# Mutating a nanobody against Cas2

The target was the CRISPR-associated endoribonuclease Cas2 from unclassified Bacteroidota.

Target sequence: MNNVIIVTYDISNNKTRTHFSKFLEKYGVRVQFSVYEIQNSKRILDIVQNAIQAKFKKRFESGDSVYLFKANHNDTIRYGSAALIDKDLIIL

Starting nanobody, numbered sequentially along its chain: EVKLVESGGGLVQPGGSLRLSCAASGSIFIFDDMGWYRQTPGKQRDLVADIWDDGDPNYGDSVKGRFTISRDNTKNTVYLQMNSLKPEDTAVYYCYGIDDDGEEYWGQGTQVTVSS

Backbone model:
């Protein structure tokens, strides 16, 4: 029911990666190193996709990648610190 | 209304220099990214250089070592110092800015002609 977007990335350049992570922090919660959870909203998805296309993609090196996966928040199986995220519909 | 206004284009001999400027007017915010693309007739726009709001520059391969991009965030202005100009640098140079939501803003372009 409650779908979220999982943004995962492999970006080799340190400055590009740092800028991308700071950008994602405005819109979501870091759930692992290089993995963010953001709301599945058209406004936020448009902002994130536009930023990738306009600002970040031109600085990607060979082999860099970004994936946006749809995931069902309530169907996700979590262990360790990830289990704290599952308990709260409001991402802190 | 946000407008980007380029200046500094013109005619120059090979080996010469020009300095382009692009000022944003009507904007209260600072662009996350500013820079230049260039275009010759019948060709796609090529990235020349861009610079992020923390001063981190990026250059197209054909201009590395010859062009220097810089910006002044207090004036919301970006500069392109073009040295060792070649006939191949002849193009219309378009200033652009990208805000924190990824929205693109473009200038009208300024002609740079390197005489051959």
């Amino acid at each position: 029911m409650n779908n979220v977007i999982i943004v995962t990335y492999d970006i080799s350049n340190n400055k590009t990666r740092t800028h991308f992570s700071k950008f994602l922090e405005k819109y979501g919660v870091r759930v692992q190193f290089s993995v963010y959870e953001i709301q599945n909203s058209k406004r936020i998805l448009d902002i994130v996709q536009n930023a990738i296309q306009a600002k970040f993609k031109k600085r990607f090196e060979s082999g860099d990648s970004v994936y946006l996966f749809k995931a069902n928040h309530n169907d996700t199986i979590r262990y360790g610190s990830a289990a704290l995220i599952d308990k709260d519909l409001i991402i802190l | 209304e946000v407008k980007l206004v380029e200046s500094g284009g013109g005619l120059v001999q090979p080996g010469g220099s020009l300095r382009l400027s692009c000022a944003a007017s009507g904007s209260i915010f600072i662009f996350d990214d500013m820079g230049w693309y260039r275009q010759t007739p019948g060709k796609q726009r090529d990235l020349v250089a861009d610079i992020w709001d923390d001063g981190d520059p990026n250059y197209g391969d054909s201009v590395k070592g010859r062009f220097t991009i810089s910006r002044d965030n207090t004036k919301n202005t970006v500069y392109l110092q073009m040295n060792s100009l070649k006939p191949e640098d002849t193009a219309v140079y378009y200033c652009y800015g990208i805000d924190d939501d990824g929205e693109e803003y473009w200038g009208q372009g300024t002609q740079v002609t390197v005489s051959s």

All structures and binding effects described here were predicted by computation, not measured.

## Trial 1: Asp50Leu, Asn58Tyr and Ile98Gln

In the binder's CDR2, Asp50 lay against target Lys58 and formed a salt bridge with target Arg59, which Asn58 also touched. In CDR3, Ile98 rested on target Ala54 and Lys55. The variant was thought to be far less able to bind, so the starting sequence remained the working design. No reliable complex emerged to show which mutation was responsible.

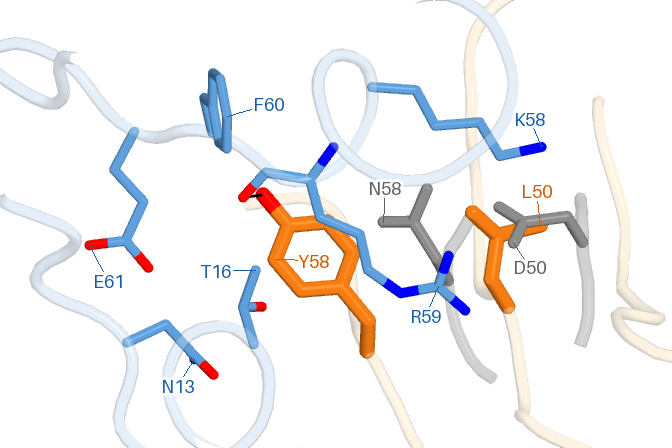
Asn58Tyr and Asp50Leu near target Lys58 and Arg59, with old side chains gray, new ones orange and target residues blue. In every panel, a dashed line is a polar contact in that particular model; the text counts only contacts that most of the models share.

## Trial 2: Asp32Phe, Ile51Phe and Pro57Leu

Asp32 in CDR1 formed a salt bridge with target Lys55, while Ile51 and Pro57 in CDR2 grazed target Arg59. The variant's predicted affinity was far lower than the working design's, and it was discarded. It could not be placed confidently on the target, so lost charge pairing or a distorted CDR2 remained conjectures.

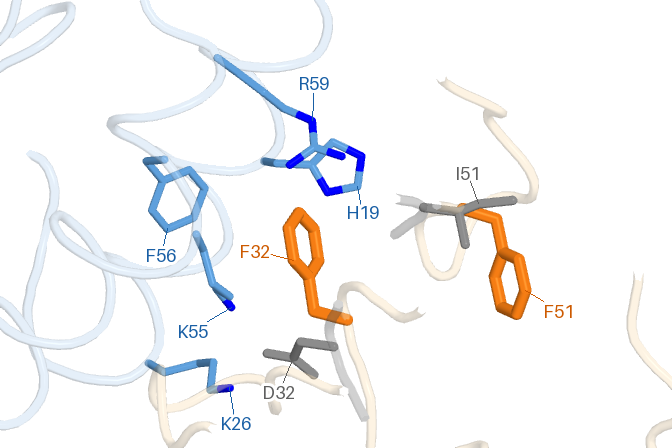
Asp32Phe and Ile51Phe, with target His19, Lys55 and Arg59.

## Trial 3: Asp56Glu and Asp101Gly

Asp56 in CDR2 touched target Lys15 and held target Arg59 through a salt bridge and a backbone hydrogen bond. Asp101 in CDR3 hydrogen-bonded to target Tyr27 and contacted target Ile47. The mutations probably made little difference to modelled binding and were not kept. Glu56 lost only the salt bridge, and Gly101 retained just glancing contacts, suggesting that the lost interactions were dispensable here.

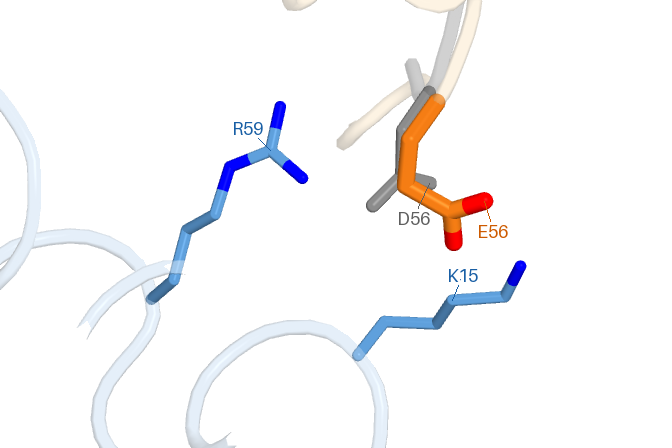
Asp56Glu beside target Lys15 and Arg59.

## Trial 4: Asp56Gly and Ile98Arg

Asp56 engaged target Lys15 and Arg59, and Ile98 covered target Ala54 and Lys55. With both mutations, computed affinity roughly held, and the working design stood. Gly56 preserved the backbone bond, which needs no side chain, and Arg98 still met target Lys55. New contacts, including a hydrogen bond from binder Asp32 to target His19, may have offset the losses.

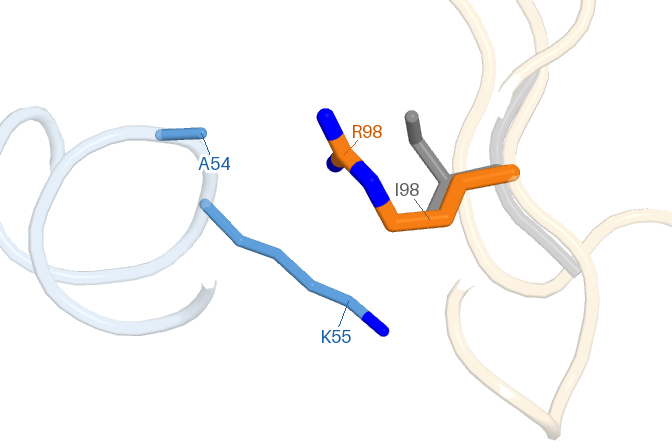
Ile98Arg near target Ala54 and Lys55, with the old binder laid onto the new pose.

## Trial 5: Gly102Ala

Gly102 in CDR3 only skimmed target Asn50, Ala51 and Ala54. The mutation was predicted to leave the nanobody better able to bind, and it entered the working design. Ala102 settled against target Asn50 and Ala51. Elsewhere, binder Trp52 reached target Lys55, and binder Asp100 gained a backbone hydrogen bond to target Lys26. The added methyl group probably filled a small gap against the helix and may also have steadied the loop.

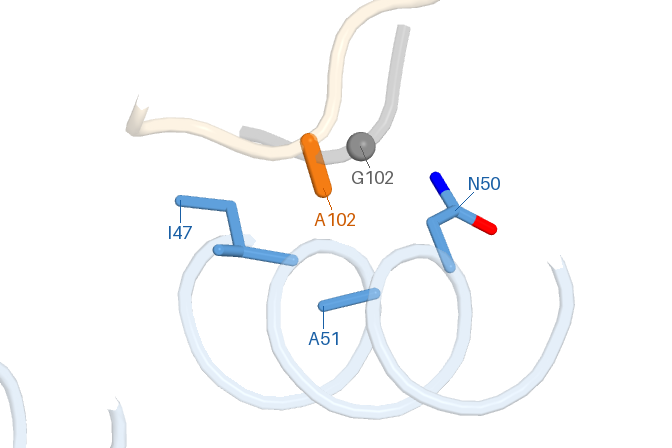
Gly102Ala with target Ile47, Asn50 and Ala51.

## Trial 6: Asp50Glu, Asp100Ile and Glu104Tyr

Asp50 now paired with target Lys58 and Arg59. In CDR3, Asp100 made backbone hydrogen bonds to target Lys26 and Tyr27, and Glu104 touched target Ala54. Modelled affinity seemed lower than the working design's, and the variant was dropped. Glu50 kept the salt bridges and Tyr104 still met target Ala54, but Ile100 made no lasting contact. That detachment was a plausible cause, though it was not isolated.

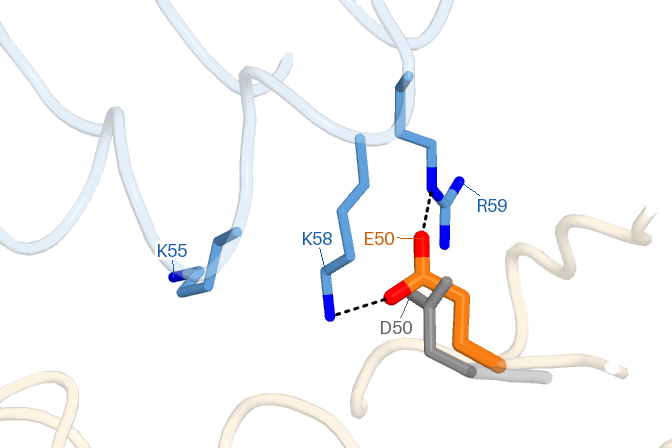
Asp50Glu among target Lys55, Lys58 and Arg59.

## Trial 7: Asp54Asn and Asp101Gly

Asp54 in CDR2 hydrogen-bonded to target His19, and Asp101 met target Tyr27 and Ile47. The pair was expected to impair binding and was rejected. Asn54 kept its bond, but Gly101 disengaged, and binder Asp100 lost its backbone bond to target Lys26. Since Asp101Gly had been tolerated in trial 3, the cost may have come from removing two negative charges beside a basic surface.

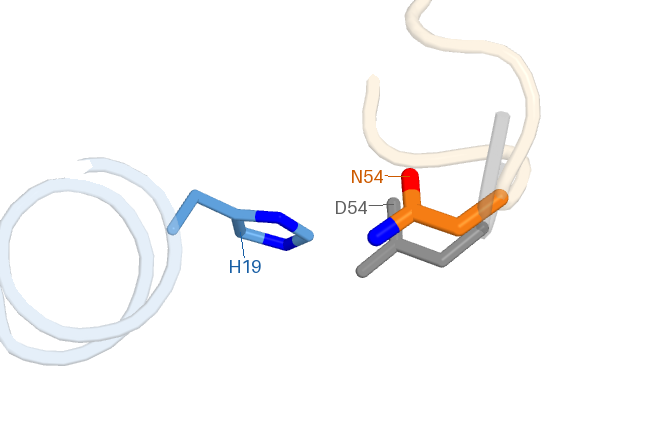
Asp54Asn beside target His19.

## Trial 8: Asp33Ala and Asp101Glu

Asp33 in CDR1 lay along target Lys55 and paired with target Lys58, while Asp101 contacted target Tyr27 and Ile47. Predicted affinity stayed about level, and neither mutation was retained. Ala33 hardly reached the target, Glu101 traded the hydrogen bond for a salt bridge with target Arg43, and binder Tyr37 bonded to target Lys58. Gains and losses perhaps cancelled.

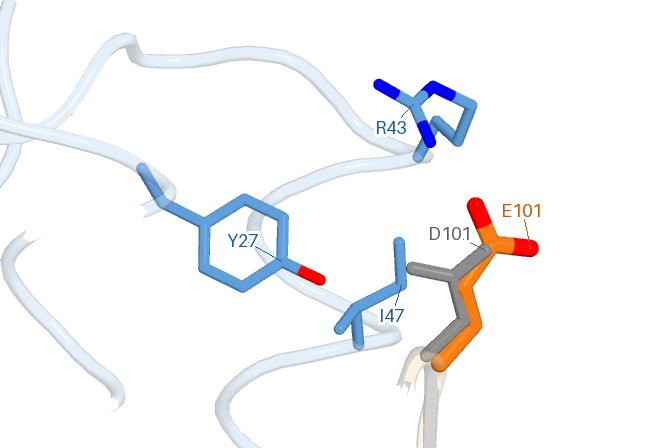
Asp101Glu with target Tyr27, Arg43 and Ile47.

## Trial 9: Asp50Tyr

Asp50 formed salt bridges with target Lys58 and Arg59. The tyrosine variant was predicted to be less able to bind and was set aside. Its ring touched both residues but could not pair with their charges, and binder Leu47, Asp56 and Asn58 lost contacts with them. New salt bridges from CDR3 to target Lys26 did not compensate, suggesting that this site preferred a compact acid to aromatic bulk.

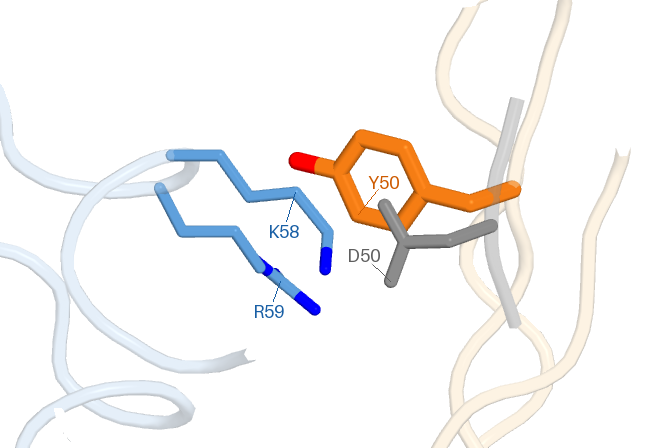
Asp50Tyr against target Lys58 and Arg59.

## Trial 10: Asp53Ser and Tyr96His

Asp53 in CDR2 brushed target His19, and Tyr96 in CDR3 hydrogen-bonded to target Lys58. Computed affinity appeared much the same, and the working design was unchanged. Ser53 had no stable contact, and His96 only grazed target Lys58. The tyrosine's hydrogen bond was apparently not essential.

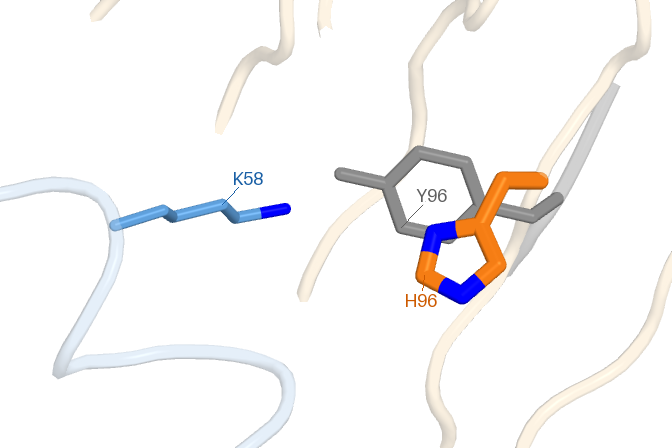
Tyr96His near target Lys58.

## Trial 11: Phe31Pro and Asp33Leu

In CDR1, Phe31 had no persistent target contact, whereas Asp33 touched target Lys55 and paired with target Lys58. The mutations were predicted to improve binding, and both were carried forward. Leu33 gave up the salt bridge but stayed against target Lys55, whose long hydrocarbon stem can suit a nonpolar partner. Binder Asp99 gained a backbone hydrogen bond to that lysine, and binder Asp100 a salt bridge with target Lys26. Pro31 remained off the interface but may have shaped the loop, so credit could not be assigned to either mutation.

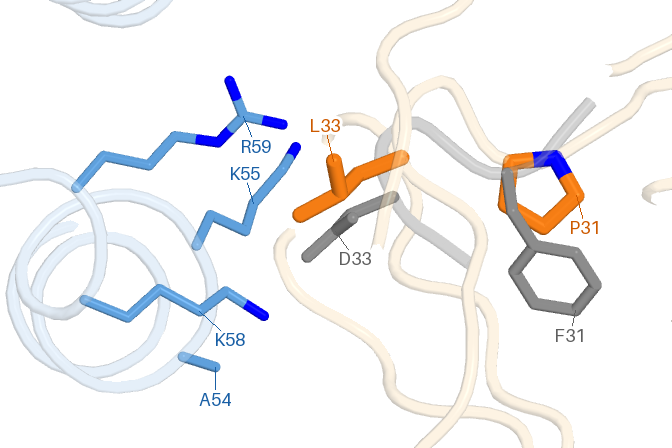
Asp33Leu and Phe31Pro, with target Ala54, Lys55, Lys58 and Arg59.

## Trial 12: Ile98Arg and Asp101Asn

Ile98 sat on target Ala54 and Lys55, and Asp101 now paired with target Lys26 while hydrogen-bonding to target Tyr27. As a result of the mutations, modelled affinity decreased, and they were discarded. Arg98 touched the same residues and Asn101 kept the hydrogen bond, but the salt bridge vanished. Both changes made CDR3 more positive beside target lysines, a possible penalty, although Ile98Arg had been tolerated in trial 4.

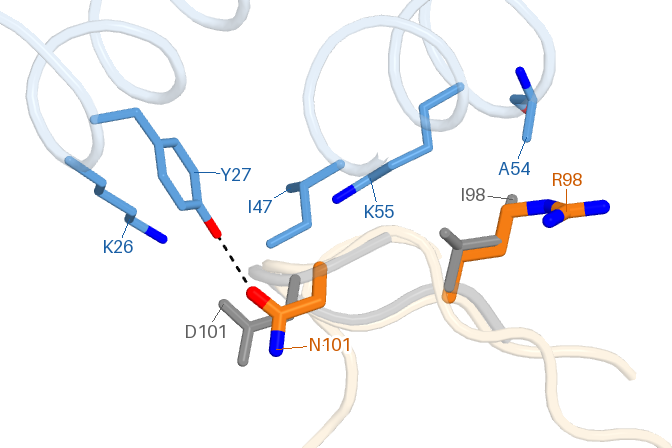
Ile98Arg and Asp101Asn, with target Lys26, Tyr27, Ala54 and Lys55.

## Trial 13: Asp100Glu

Asp100 lay against target Lys26, paired with its charge and made a backbone hydrogen bond to target Tyr27. The variant was expected to be about as able to bind as the working design and was not adopted. Glu100 reproduced these contacts, so the flexible lysine apparently accommodated either acid.

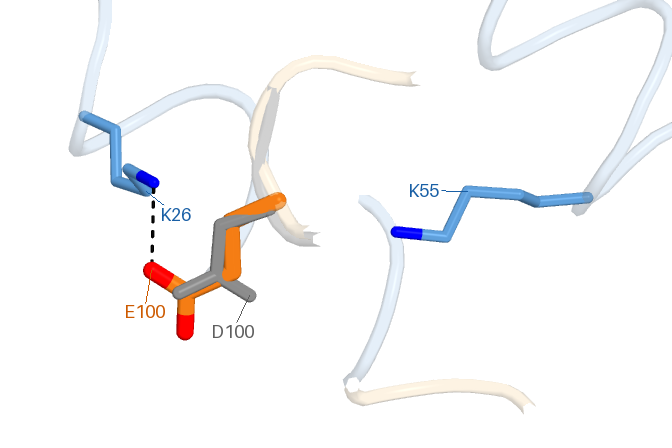
Asp100Glu with target Lys26 and Lys55.

## Trial 14: Leu33Asp, Ile98Val and Asp101Glu

Leu33 and Ile98 both leaned on target Lys55, Ile98 also met target Ala54, and Asp101 engaged target Lys26 and Tyr27. Predicted affinity was lower, so the working design stood. Asp33 recovered its salt bridge with target Lys58, and Val98 preserved the packing, but Glu101 made only faint contacts. The bonds that binder Asp99 and Asp100 had gained in trial 11 disappeared, hinting that Leu33 helped support them.

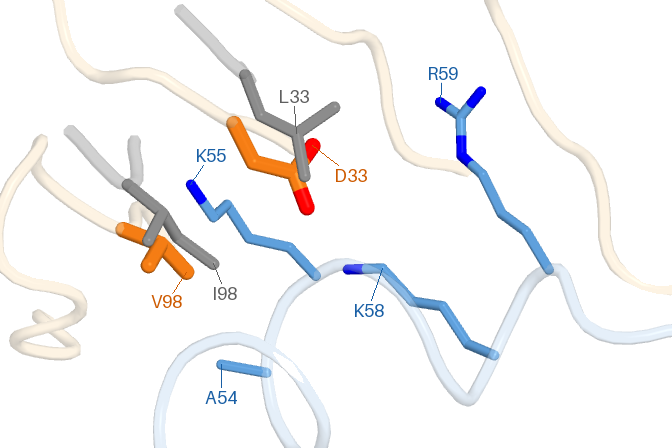
Leu33Asp and Ile98Val near target Ala54, Lys55 and Lys58.

## Trial 15: Asp50Glu and Tyr96Asp

Asp50 paired with target Lys58 and Arg59, and Tyr96 hydrogen-bonded to the same lysine. The mutations severely impaired computed binding and were rejected. Glu50 kept the salt bridges, but Asp96 found no steady partner, and binder Asp101 lost its pairing with target Lys26. Given the tolerance for His96, replacing a ring with an unpaired charge may have been costly. Glu50, also present in the setback of trial 6, could have contributed.

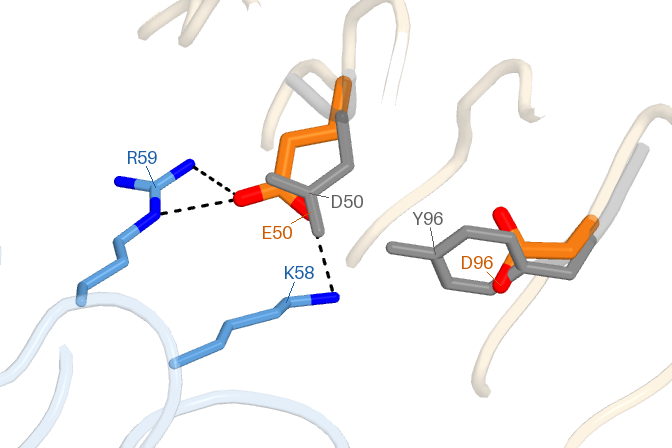
Asp50Glu and Tyr96Asp, with target Lys58 and Arg59.

## Trial 16: Ile98Val, Asp100Glu and Asp101Glu

Ile98 contacted target Ala54 and Lys55, while Asp100 and Asp101 each engaged target Lys26 and Tyr27. As a result of these mutations, predicted affinity increased, and all three joined the working design. Val98 kept the packing and Glu100 the salt bridge and backbone bond, whereas Glu101 merely skirted the target. Binder Tyr37 replaced Tyr96 in bonding to target Lys58, and binder Glu104 regained target Ala54. These contacts did not readily explain the gain. Asp100Glu alone had been neutral, and the other two had fared worse alongside Leu33Asp, so the effect probably depended on the combination.

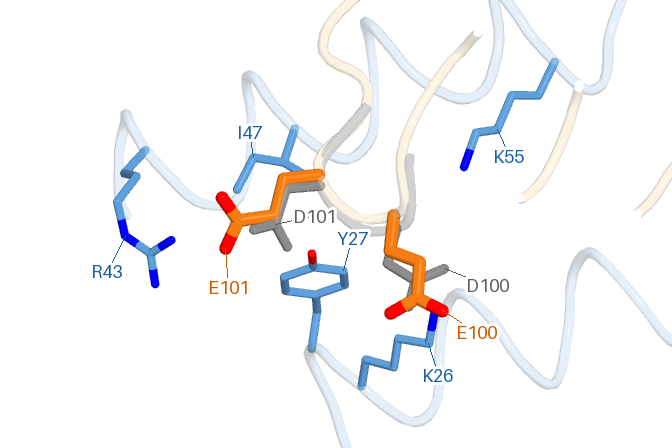
Asp100Glu and Asp101Glu, with target Lys26, Tyr27, Arg43 and Ile47.

## Trial 17: Asp32Leu, Tyr96His and Glu104Ala

Asp32 formed a salt bridge with target Lys55. Tyr96 now hydrogen-bonded to the backbone of target Ala54, a residue Glu104 also touched. The variant was predicted to be far less able to bind and was dropped. No dependable binding geometry was found. The parallel with trial 2 cast suspicion on the loss of Asp32, though neither trial isolated it.

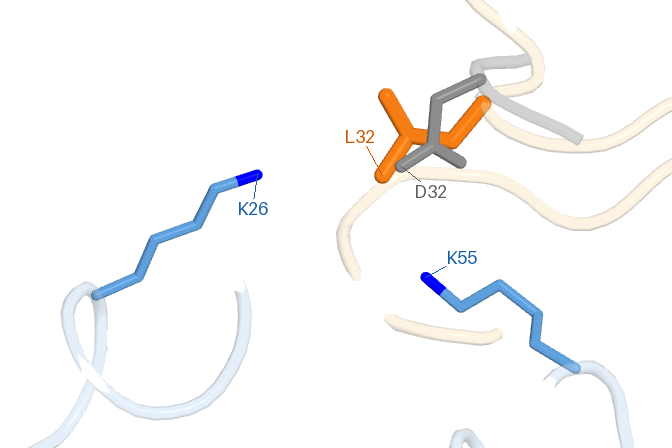
Asp32Leu near target Lys26 and Lys55.

## Trial 18: Leu33Glu, Asp56Tyr and Val98Ala

Leu33 rested on target Lys55, Val98 on target Ala54 and Lys55, and Asp56 engaged target Lys15, His19 and Arg59. Modelled affinity was far lower than that of the working design, which was retained. Glu33 paired with target Lys58, and Tyr56 gained hydrogen bonds to target Asn13 and Thr16 while forfeiting the salt bridge with target Arg59. Ala98 lost steady contact, and binder Asp99 and Glu100 lost their backbone bonds. The new polar contacts apparently could not make up for these losses, notably the packing around target Lys55.

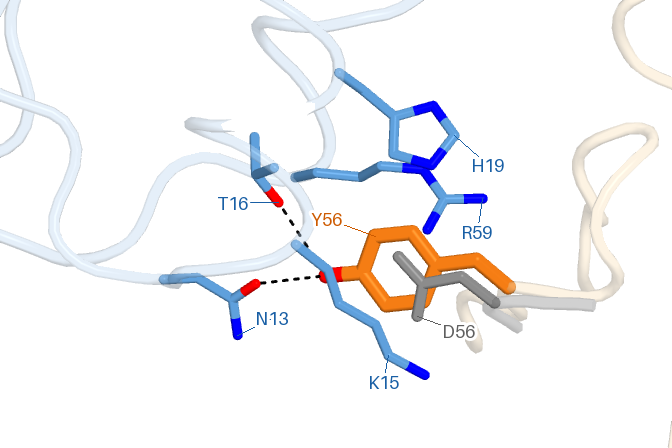
Asp56Tyr with target Asn13, Lys15, Thr16, His19 and Arg59.

## The final design

The best design came from trial 16 and was predicted to bind far better than the start, with a confidently modelled interface. It carried Phe31Pro, Asp33Leu, Ile98Val, Asp100Glu, Asp101Glu and Gly102Ala.

Final sequence: EVKLVESGGGLVQPGGSLRLSCAASGSIFIPDLMGWYRQTPGKQRDLVADIWDDGDPNYGDSVKGRFTISRDNTKNTVYLQMNSLKPEDTAVYYCYGVDEEAEEYWGQGTQVTVSS

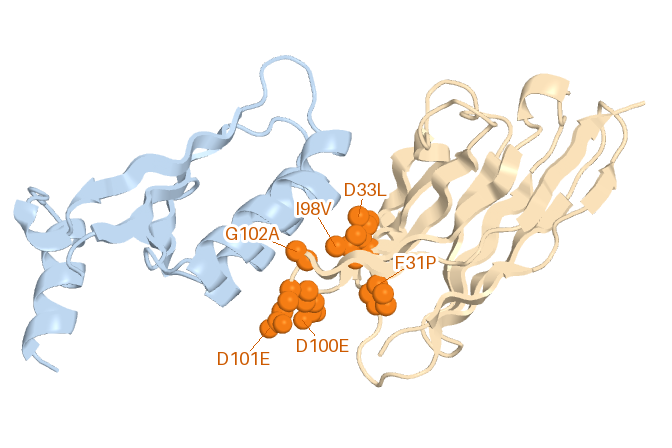
The final complex, with the target pale blue, the binder pale orange and side chains that differ from the start as orange spheres.

## What this target wants from a binder

The predictions favored acids facing the basic side chains of the target's helices: Asp32 at target Lys55, Asp50 at target Lys58 and Arg59, and either Asp or Glu at position 100 for target Lys26. Binder Asp54 and Asp56 added hydrogen bonds to target His19.

They also favored well-fitted nonpolar groups: Leu33 and Val98 or Ile98 around target Lys55, and Ala102 against target Asn50 and Ala51, the only gain traced to a single mutation. Binder Trp52, never varied, supplied an aromatic surface for target His19, Lys55 and Phe56.

The models disfavored tyrosine at binder position 50. They also disfavored combinations that made position 32 or 100 hydrophobic, put an acid at 96, shrank 98 to alanine, or both added a positive charge to CDR3 and removed an acid from it. Not every salt bridge was worth keeping: variants that restored one between binder position 33 and target Lys58 were predicted to bind less well than the leucine-bearing designs they came from.